Edits to a nanobody directed at a DUF192 domain-containing protein

A tryptophan, the only one in the target, lies on a strand at the site examined here, near valines and leucines and a scattering of charged side chains. The target is a DUF192 domain-containing protein from Actinomycetota, and the sequence used may represent a single domain of it. All structures and outcomes below came from a prediction model and may not reflect real binding.

Target sequence: MREVRIVNLTRDSVLAEKAAVAETPGSRRRGLLGTDCLETGGGLLILPCRQVHTFGMRYPIDVVFVDESWAVRRVSHNMKPGRLGALVLSSRAVIELPAGRAMDTQTQAGDILDALPVRGRR

Starting nanobody (VHH): QVQLVESGGGLVQAGGSLRLSCAASGSIFSIKRMGWYRQAPGKQRELVAAINIGGKAYYADSVKGRFTISRDNAKNTVYLQMNSLKPGDTAVYYCNLGDWINFPGQDYWGQGTQVTVSS

Here is the predicted structure of the unmutated complex.
């Protein structure tokens, strides 16, 4: 999977130093299943995506929904395993982060994010 | 269909300045993000700065306060003003354009321009 740095341009902060990109049907369905944690500075960018769930997960996460302009539409903090998340109709992608990361960076609706390649195409 | 032309690299003494440019041409109609990366010998390519269509910029900590990224949307051109250069800034600098949400696969890279900072 490709790796990106997720940044909050509004807050001049980093949400994830290296996030994986789930952009195939298989990778979107798998998500973070079968993992014990996200690494510090890690995350998952899911696209396209308007809703997530945590059934089968082993740890809580923060869930950030962004629209086509990278504007945050919703932040679900500390989403525990075994939950069905909100459906966000304006969302084009979802960013999954270690629980607490969105609060630590003060990321909120209306903030502008971006996903920046960590490595060039080879 | 997209061609990127980087310019402005060269050899400069420590403490000096350089201005990089990267102009995009071809079938590009909605470039949301423009950015600069660099790769020093033996190191991984790293993000230097990025700027969105609205002019909001991100800088790596190592260059914050010394480098300024800007863009001219009419010319599809991104610039990097590099001041107070240090030998550690020596690298090949690459421009990058893209918008992965709206245009998957539009992740374009230039060929690179060498910046060498002598002590």

Residues are numbered sequentially along each chain, not by an antibody scheme. Each mutant was compared with the parent sequence, meaning the best design at that point, and every edit was in the binder.

In the starting model, binder R33 in CDR1 lay against target D114, L116 and P117. Binder Y58 in CDR2 covered target V7, V14 and L116. From CDR3, W100 rested on target R2 and V4, and I101 on target E68, W70 and R92. The framework also took part, with K64 forming a salt bridge to target D12.

1. The first mutant combined R33F with D107S, and its predicted binding was much worse. In the parent sequence, binder R33 had rested on target D114, L116 and P117, while D107 in CDR3 had only grazed target R2 and P117. The mutant could not be placed on the target with confidence. A phenylalanine offers no polar partner to the acidic D114, which may have mattered, but the two edits could not be separated. Neither was kept.

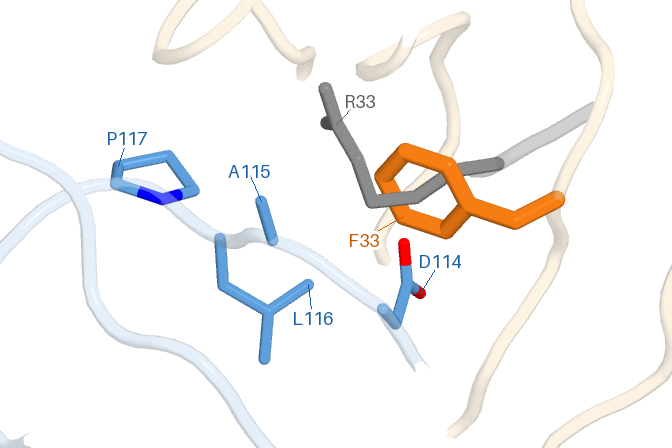
R33F near target D114, A115, L116 and P117, with the old side chain in gray, the new one in orange and target residues in blue. Throughout, dashed lines are the polar contacts of just the one model drawn; the description keeps to bonds found in a majority of the models.

2. D107F alone gave a large loss of predicted affinity. No reliable complex was obtained, and the aspartate was retained. Its faint contact with target R2 and P117 did not account for an effect of this size. A negative charge near R2 may have been useful, or the aspartate may have helped to shape CDR3.

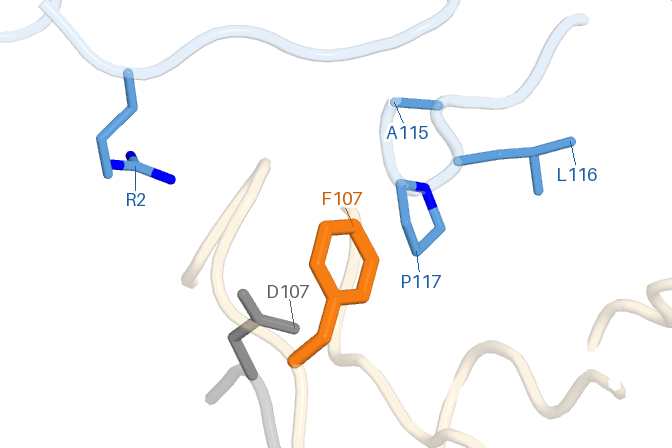
D107F with target R2, A115, L116 and P117.

3. When G98Y and W100P were made together, modelled recognition of the target improved. Binder G98 in CDR3 had made no stable contact, whereas Y98 lay against target R2, V4, A115 and P117, taking in the surface that W100 had occupied. P100 sat instead on target L47 and W70. Binder D99 gained a hydrogen bond to target W70, and binder R33 lost its contact with target L116. The loop thus appeared to cover more nonpolar surface, with an aromatic ring on one patch and a compact proline on the next. The gain belonged to the pair, and this mutant became the parent sequence.

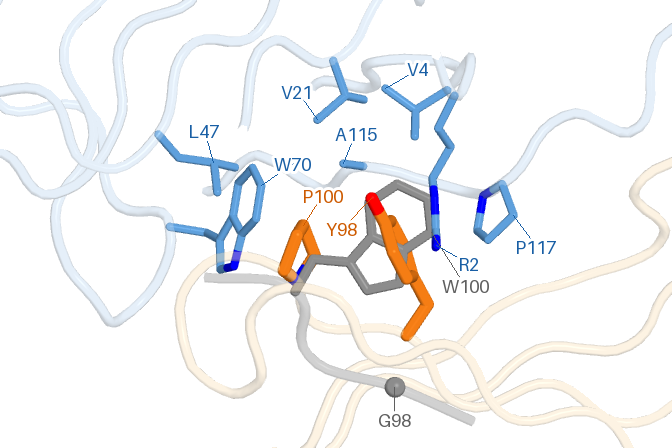
G98Y and W100P among target R2, V4, V21, L47, W70, A115 and P117.

4. Judged against the new parent sequence, F103P greatly diminished predicted binding. Binder F103 in CDR3 had no persistent contact with the target, yet the mutant had no dependable binding position, so lost contacts did not explain the result. Proline restricts the backbone and lacks an amide hydrogen, and it may have disturbed the loop that presented residues 98 to 102. The edit was discarded.

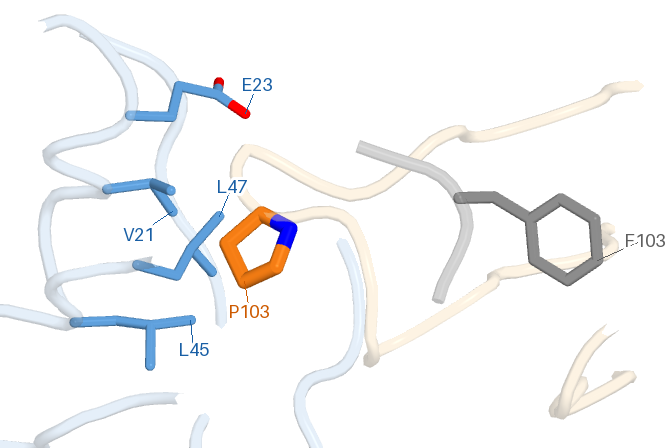
F103P laid onto the parent pose, with target V21, E23, L45 and L47.

5. R33K with Y98F left predicted binding essentially where it was. Like the arginine, binder K33 formed a salt bridge with target D114 and a hydrogen bond to the backbone of A115, although it no longer touched W70. Binder F98 kept the tyrosine's contacts and added target L116. Elsewhere, binder Y58 and D99 gained packing on target L9 and W70, respectively, while binder Y37 lost a hydrogen bond and A50 and K56 lost packing contacts. The conservative pair preserved the charge at 33 and the ring at 98, which probably explained the parity. The parent sequence was unchanged.

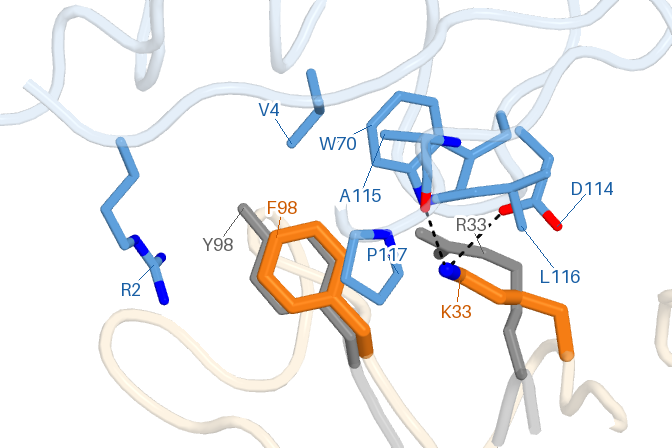
R33K and Y98F with target R2, V4, W70, D114, A115, L116 and P117.

6. The next edit was G105A, under which computed binding held about steady. Binder G105 in CDR3 had brushed target R2 and E23, and the alanine brushed only E23. This peripheral position seemed to have room for a methyl group but little for it to pack against. Glycine was retained.

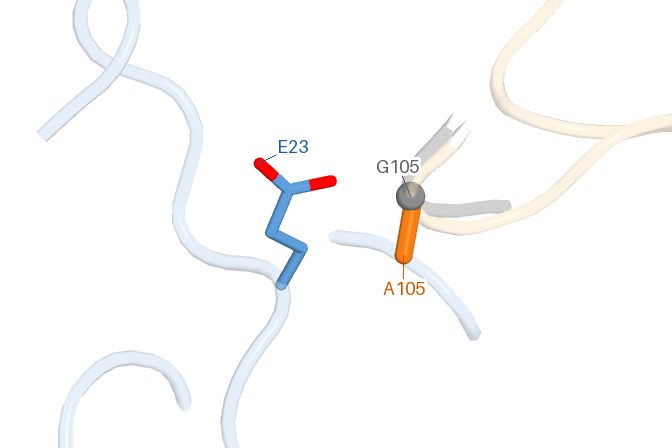
G105A beside target E23.

7. The mutant carrying D99V and N102K showed a steep drop in predicted affinity. In the parent sequence, binder D99 had been hydrogen-bonded to target W70, and N102 to the backbone of target E68. The mutant yielded no trustworthy pose. A valine side chain cannot accept a hydrogen bond, and lysine is much longer than asparagine, so either edit could have undone a polar anchor of CDR3. Both were dropped.

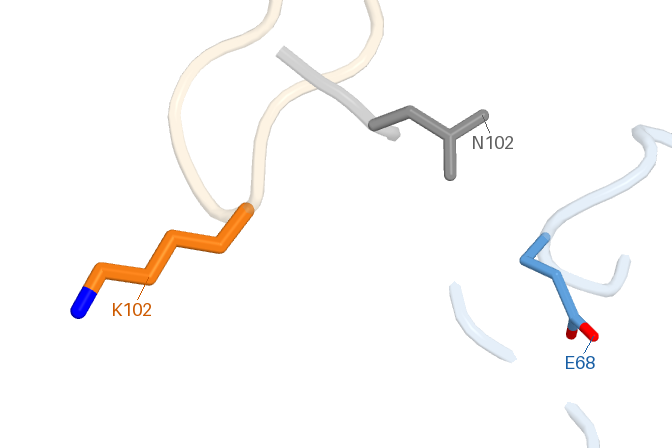
N102K laid onto the parent pose, next to target E68.

8. With D99I as the only edit, recognition of the target was predicted to deteriorate sharply. The model again found no confident arrangement of the two proteins, and the edit was rejected. Changing binder D99 was therefore sufficient for a large computed loss. The likely reason was that target W70, despite its large nonpolar face, also presents a ring NH that an aspartate can engage and an isoleucine cannot.

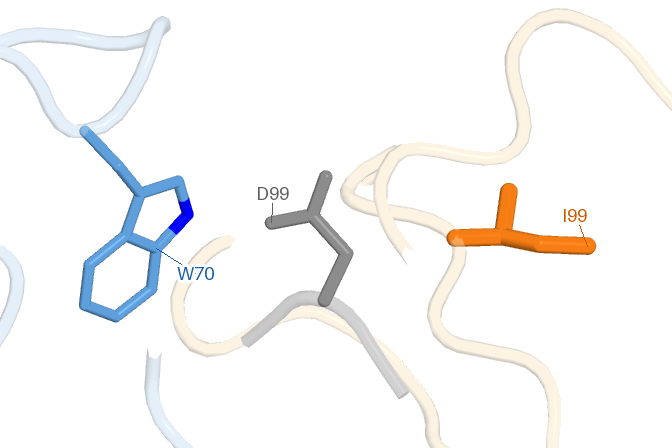
D99I laid onto the parent pose, next to target W70.

9. Relative to the parent sequence, D99G with N102K conferred far weaker predicted binding. The complex was too uncertain to show what became of the hydrogen bonds to target W70 and E68, and the mutant was set aside. Glycine adds no bulk, but it shares with valine and isoleucine the lack of a side-chain acceptor, consistent with a polar role for binder D99. N102K was never tested alone, so its contribution remained unknown.

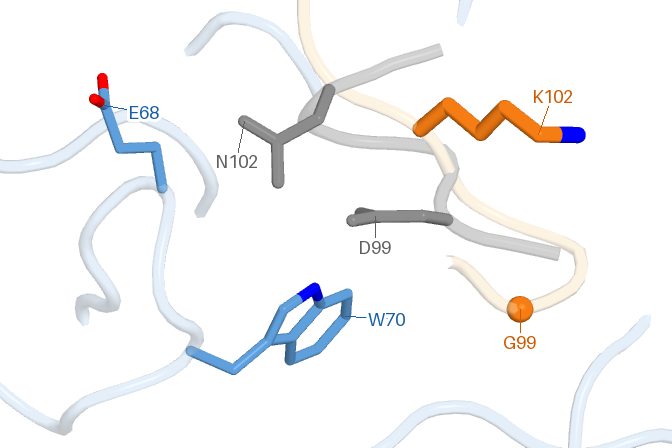
D99G and N102K with target E68 and W70.

10. R33Y pushed predicted binding far downward. Binder Y33 still lay against target W70 and D114, but the arginine's salt bridge with D114 and hydrogen bond to the backbone of A115 gave way to a hydrogen bond to the backbone of L113. Preserved packing was evidently not enough. A rigid ring that left D114 without a polar bond from this position appeared to suit the site poorly, and the edit was not adopted.

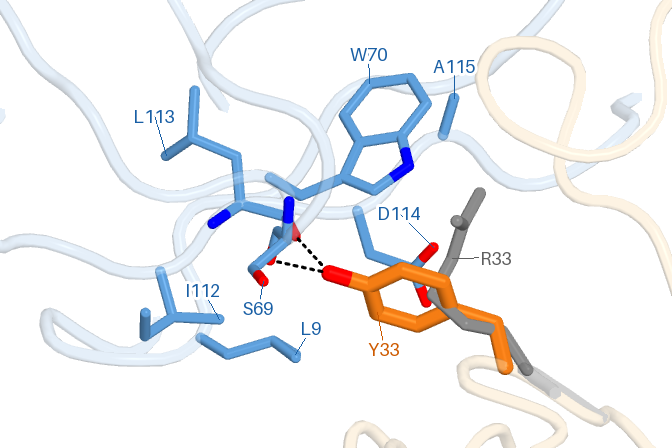
R33Y among target L9, S69, W70, I112, L113, D114 and A115.

11. R33N and P100I were examined together, and predicted binding worsened. Binder N33 touched target D114 and made a hydrogen bond to it in place of the salt bridge. Binder I100 kept the proline's contacts with target L47 and W70 and also reached R2, V21 and L45. Meanwhile, binder Y98 exchanged target R2 for L116, I101 lost target R92, and D107 lost a salt bridge that it had formed with target R2 in the parent sequence. The branched isoleucine may have gained its contacts at the expense of its CDR3 neighbours, although this mutant could not distinguish the two edits. It was not carried forward.

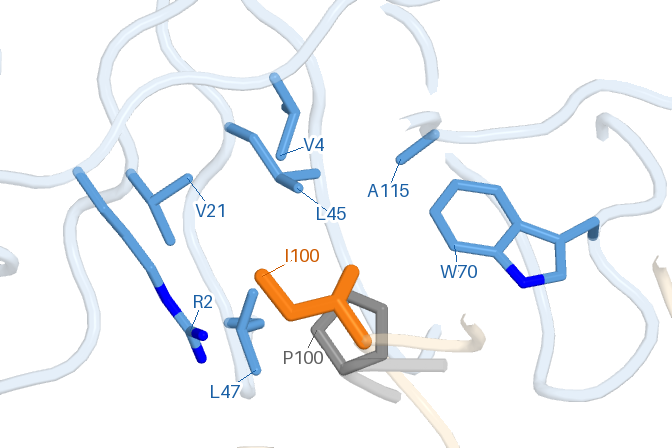
P100I among target R2, V4, V21, L45, L47, W70 and A115.

12. R33N paired with K56R gave a gain in predicted affinity. Binder N33 again hydrogen-bonded to target D114, giving up the arginine's contacts with W70 and A115. In CDR2, binder K56 had touched target L9, and R56 touched both L9 and I112. Neither edit could be credited alone, but a salt bridge at 33 was clearly dispensable in this model, and a neutral hydrogen-bond donor seemed to suffice. The result also pointed to P100I as the likelier cause of the preceding loss. This mutant became the parent sequence.

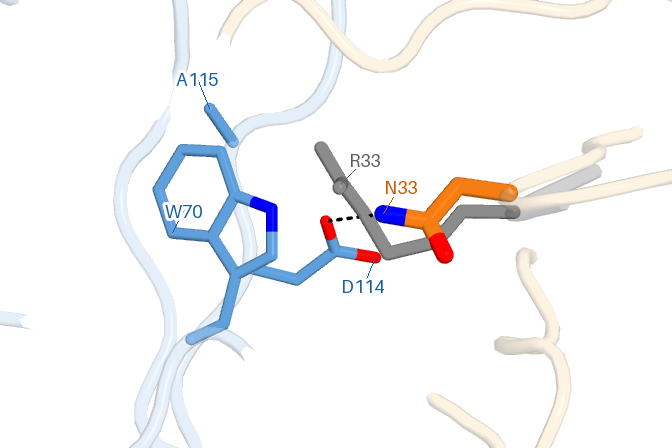
R33N with target W70, D114 and A115.

13. Once Y58D was introduced, modelled recognition of the target deteriorated severely. Binder Y58 had covered target V7, V14 and L116, and the mutant adopted no well-defined position on the target. A short, charged side chain probably could neither fill this hydrophobic patch nor be buried against it without penalty. The tyrosine stayed.

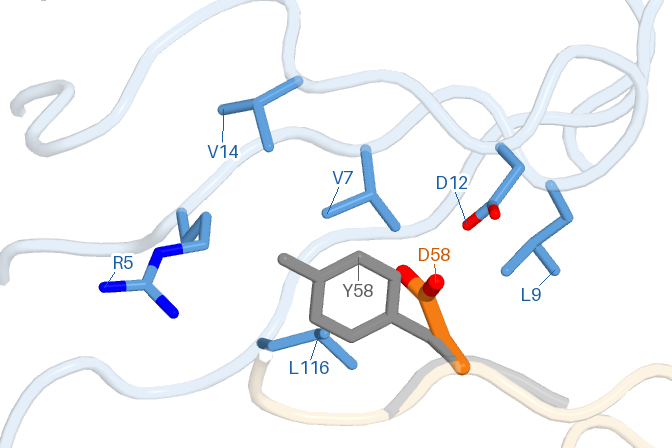
Y58D laid onto the parent pose, with target R5, V7, L9, D12, V14 and L116.

14. Compared with the parent sequence, Y58E with Y98W greatly reduced predicted binding. The nanobody shifted on the target. Binder E58 formed a salt bridge with target R5 and touched L116 and V118, but left V7 and V14. Binder W98 kept the tyrosine's packing and added target V21, without its hydrogen bond to R2. Binder N33 lost its hydrogen bond to target D114, which passed to binder N52, and moved onto target A115 and L116, while binder Y37 came away from target P117. The new interactions did not compensate. The loss agreed with an acid being unsuitable at 58, although the larger ring at 98 may also have contributed. Neither edit was kept.

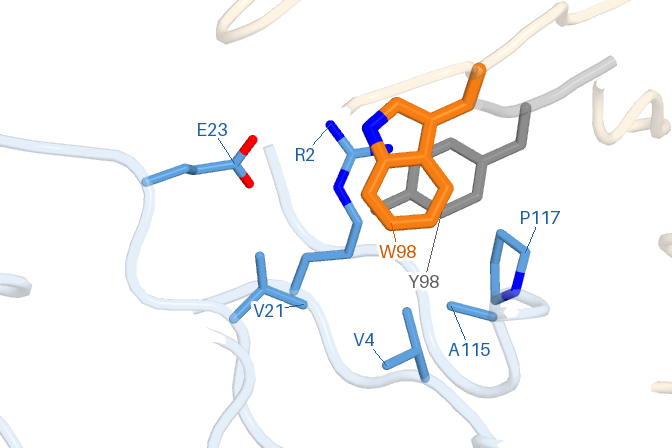
Y98W among target R2, V4, V21, E23, A115 and P117.

15. N33D with D107T drove computed binding steeply downward. Binder N33 had been hydrogen-bonded to target D114, and binder D107 had lain against target R2 and R121. No credible pose emerged for the mutant. One edit set a negative charge beside an acidic residue and the other removed one from beside arginines, so both were plausible causes. The parent sequence stood.

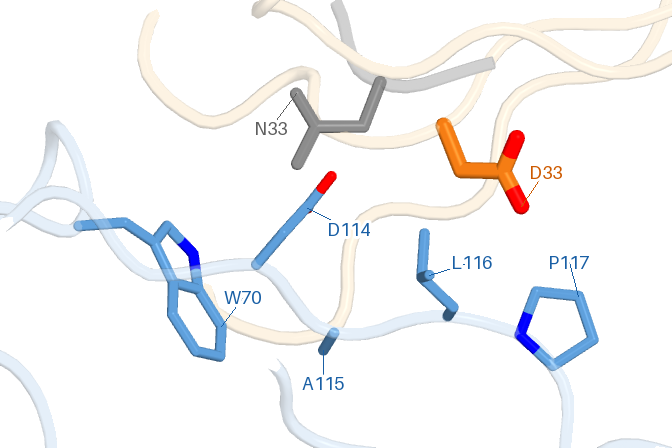
N33D with target W70, D114, A115, L116 and P117.

16. For the combination of Y98Q and I101L, predicted binding became much worse. Binder Y98 had been hydrogen-bonded to target R2 and packed against R2, V4, A115 and P117, while I101 had rested on target E68, W70, R92 and A93. The mutant could not be positioned reliably and was discarded. Loss of the flat aromatic surface at 98 was the larger chemical change, but the different branching of leucine could not be excluded as a cause.

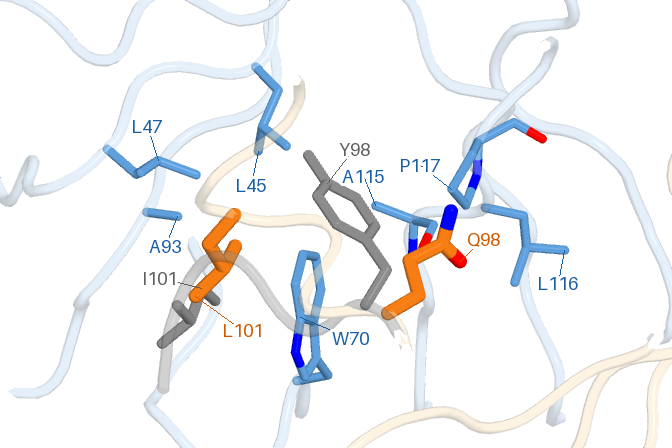
Y98Q and I101L laid onto the parent pose, with target L45, L47, W70, A93, A115, L116 and P117.

17. R56S produced a gain in predicted affinity. Binder S56 touched target L9 and I112, as the arginine had. Binder K32 gained contact with target S69, and N33 gained packing on target W70 and a hydrogen bond to the backbone of L113. In exchange, binder Y37 lost its hydrogen bond to the backbone of target P117, and binder A50 and N52 left target L116 and L9, respectively. The contacts at 56 did not themselves explain the gain. A small, uncharged residue beside this nonpolar pair may have let CDR1 settle closer to the target. The edit was kept.

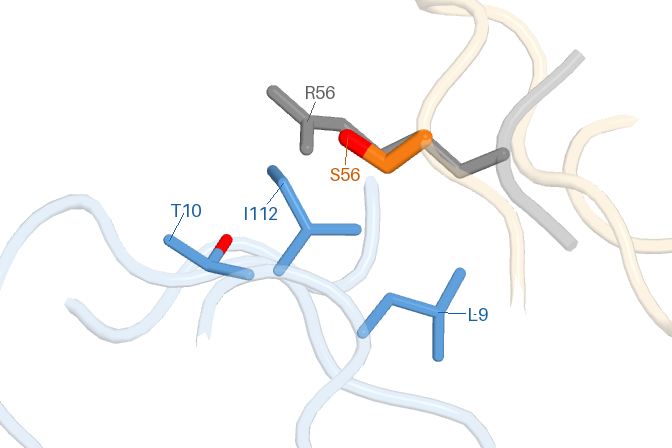
R56S with target L9, T10 and I112.

The best design overall was that of mutant 17, which differed from the start by R33N, K56S, G98Y and W100P. Its interface was modelled with confidence, and its predicted binding was far better than that of the starting nanobody.

Final sequence: QVQLVESGGGLVQAGGSLRLSCAASGSIFSIKNMGWYRQAPGKQRELVAAINIGGSAYYADSVKGRFTISRDNAKNTVYLQMNSLKPGDTAVYYCNLYDPINFPGQDYWGQGTQVTVSS

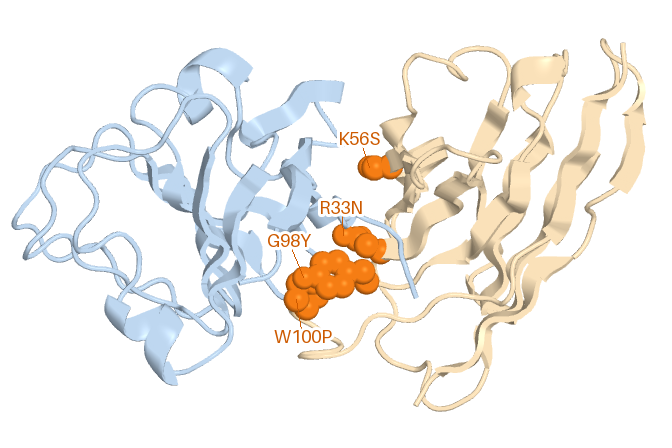
The final complex, with the target in pale blue, the binder in pale orange and the side chains that differ from the start as orange spheres.

Taken together, the predictions favored a binder whose CDR3 met target W70 with both polar and nonpolar groups. Binder D99 supplied the hydrogen bond, P100 and I101 supplied compact packing, and N102 bonded to the backbone of nearby target E68. An aromatic residue at binder 98, either tyrosine or apparently phenylalanine, suited the surface formed by target R2, V4, A115 and P117, and an aspartate at binder 107 paired with target R2. Target D114 was best met by a polar donor at binder 33, which did not need to be charged. In CDR2, the predictions favored tyrosine at 58 over target V7, L9 and L116, and serine rather than arginine at 56. Framework residues Y37, R45, L47, K64 and W109 completed the interface, with K64 paired to target D12.

The single edits that the predictions disfavored were tyrosine at binder 33, aspartate at 58, isoleucine at 99, proline at 103 and phenylalanine at 107. The evidence against phenylalanine or aspartate at 33, glutamate at 58, glutamine or tryptophan at 98, and replacements at 100 to 102 of the final loop came only from paired edits and was less certain.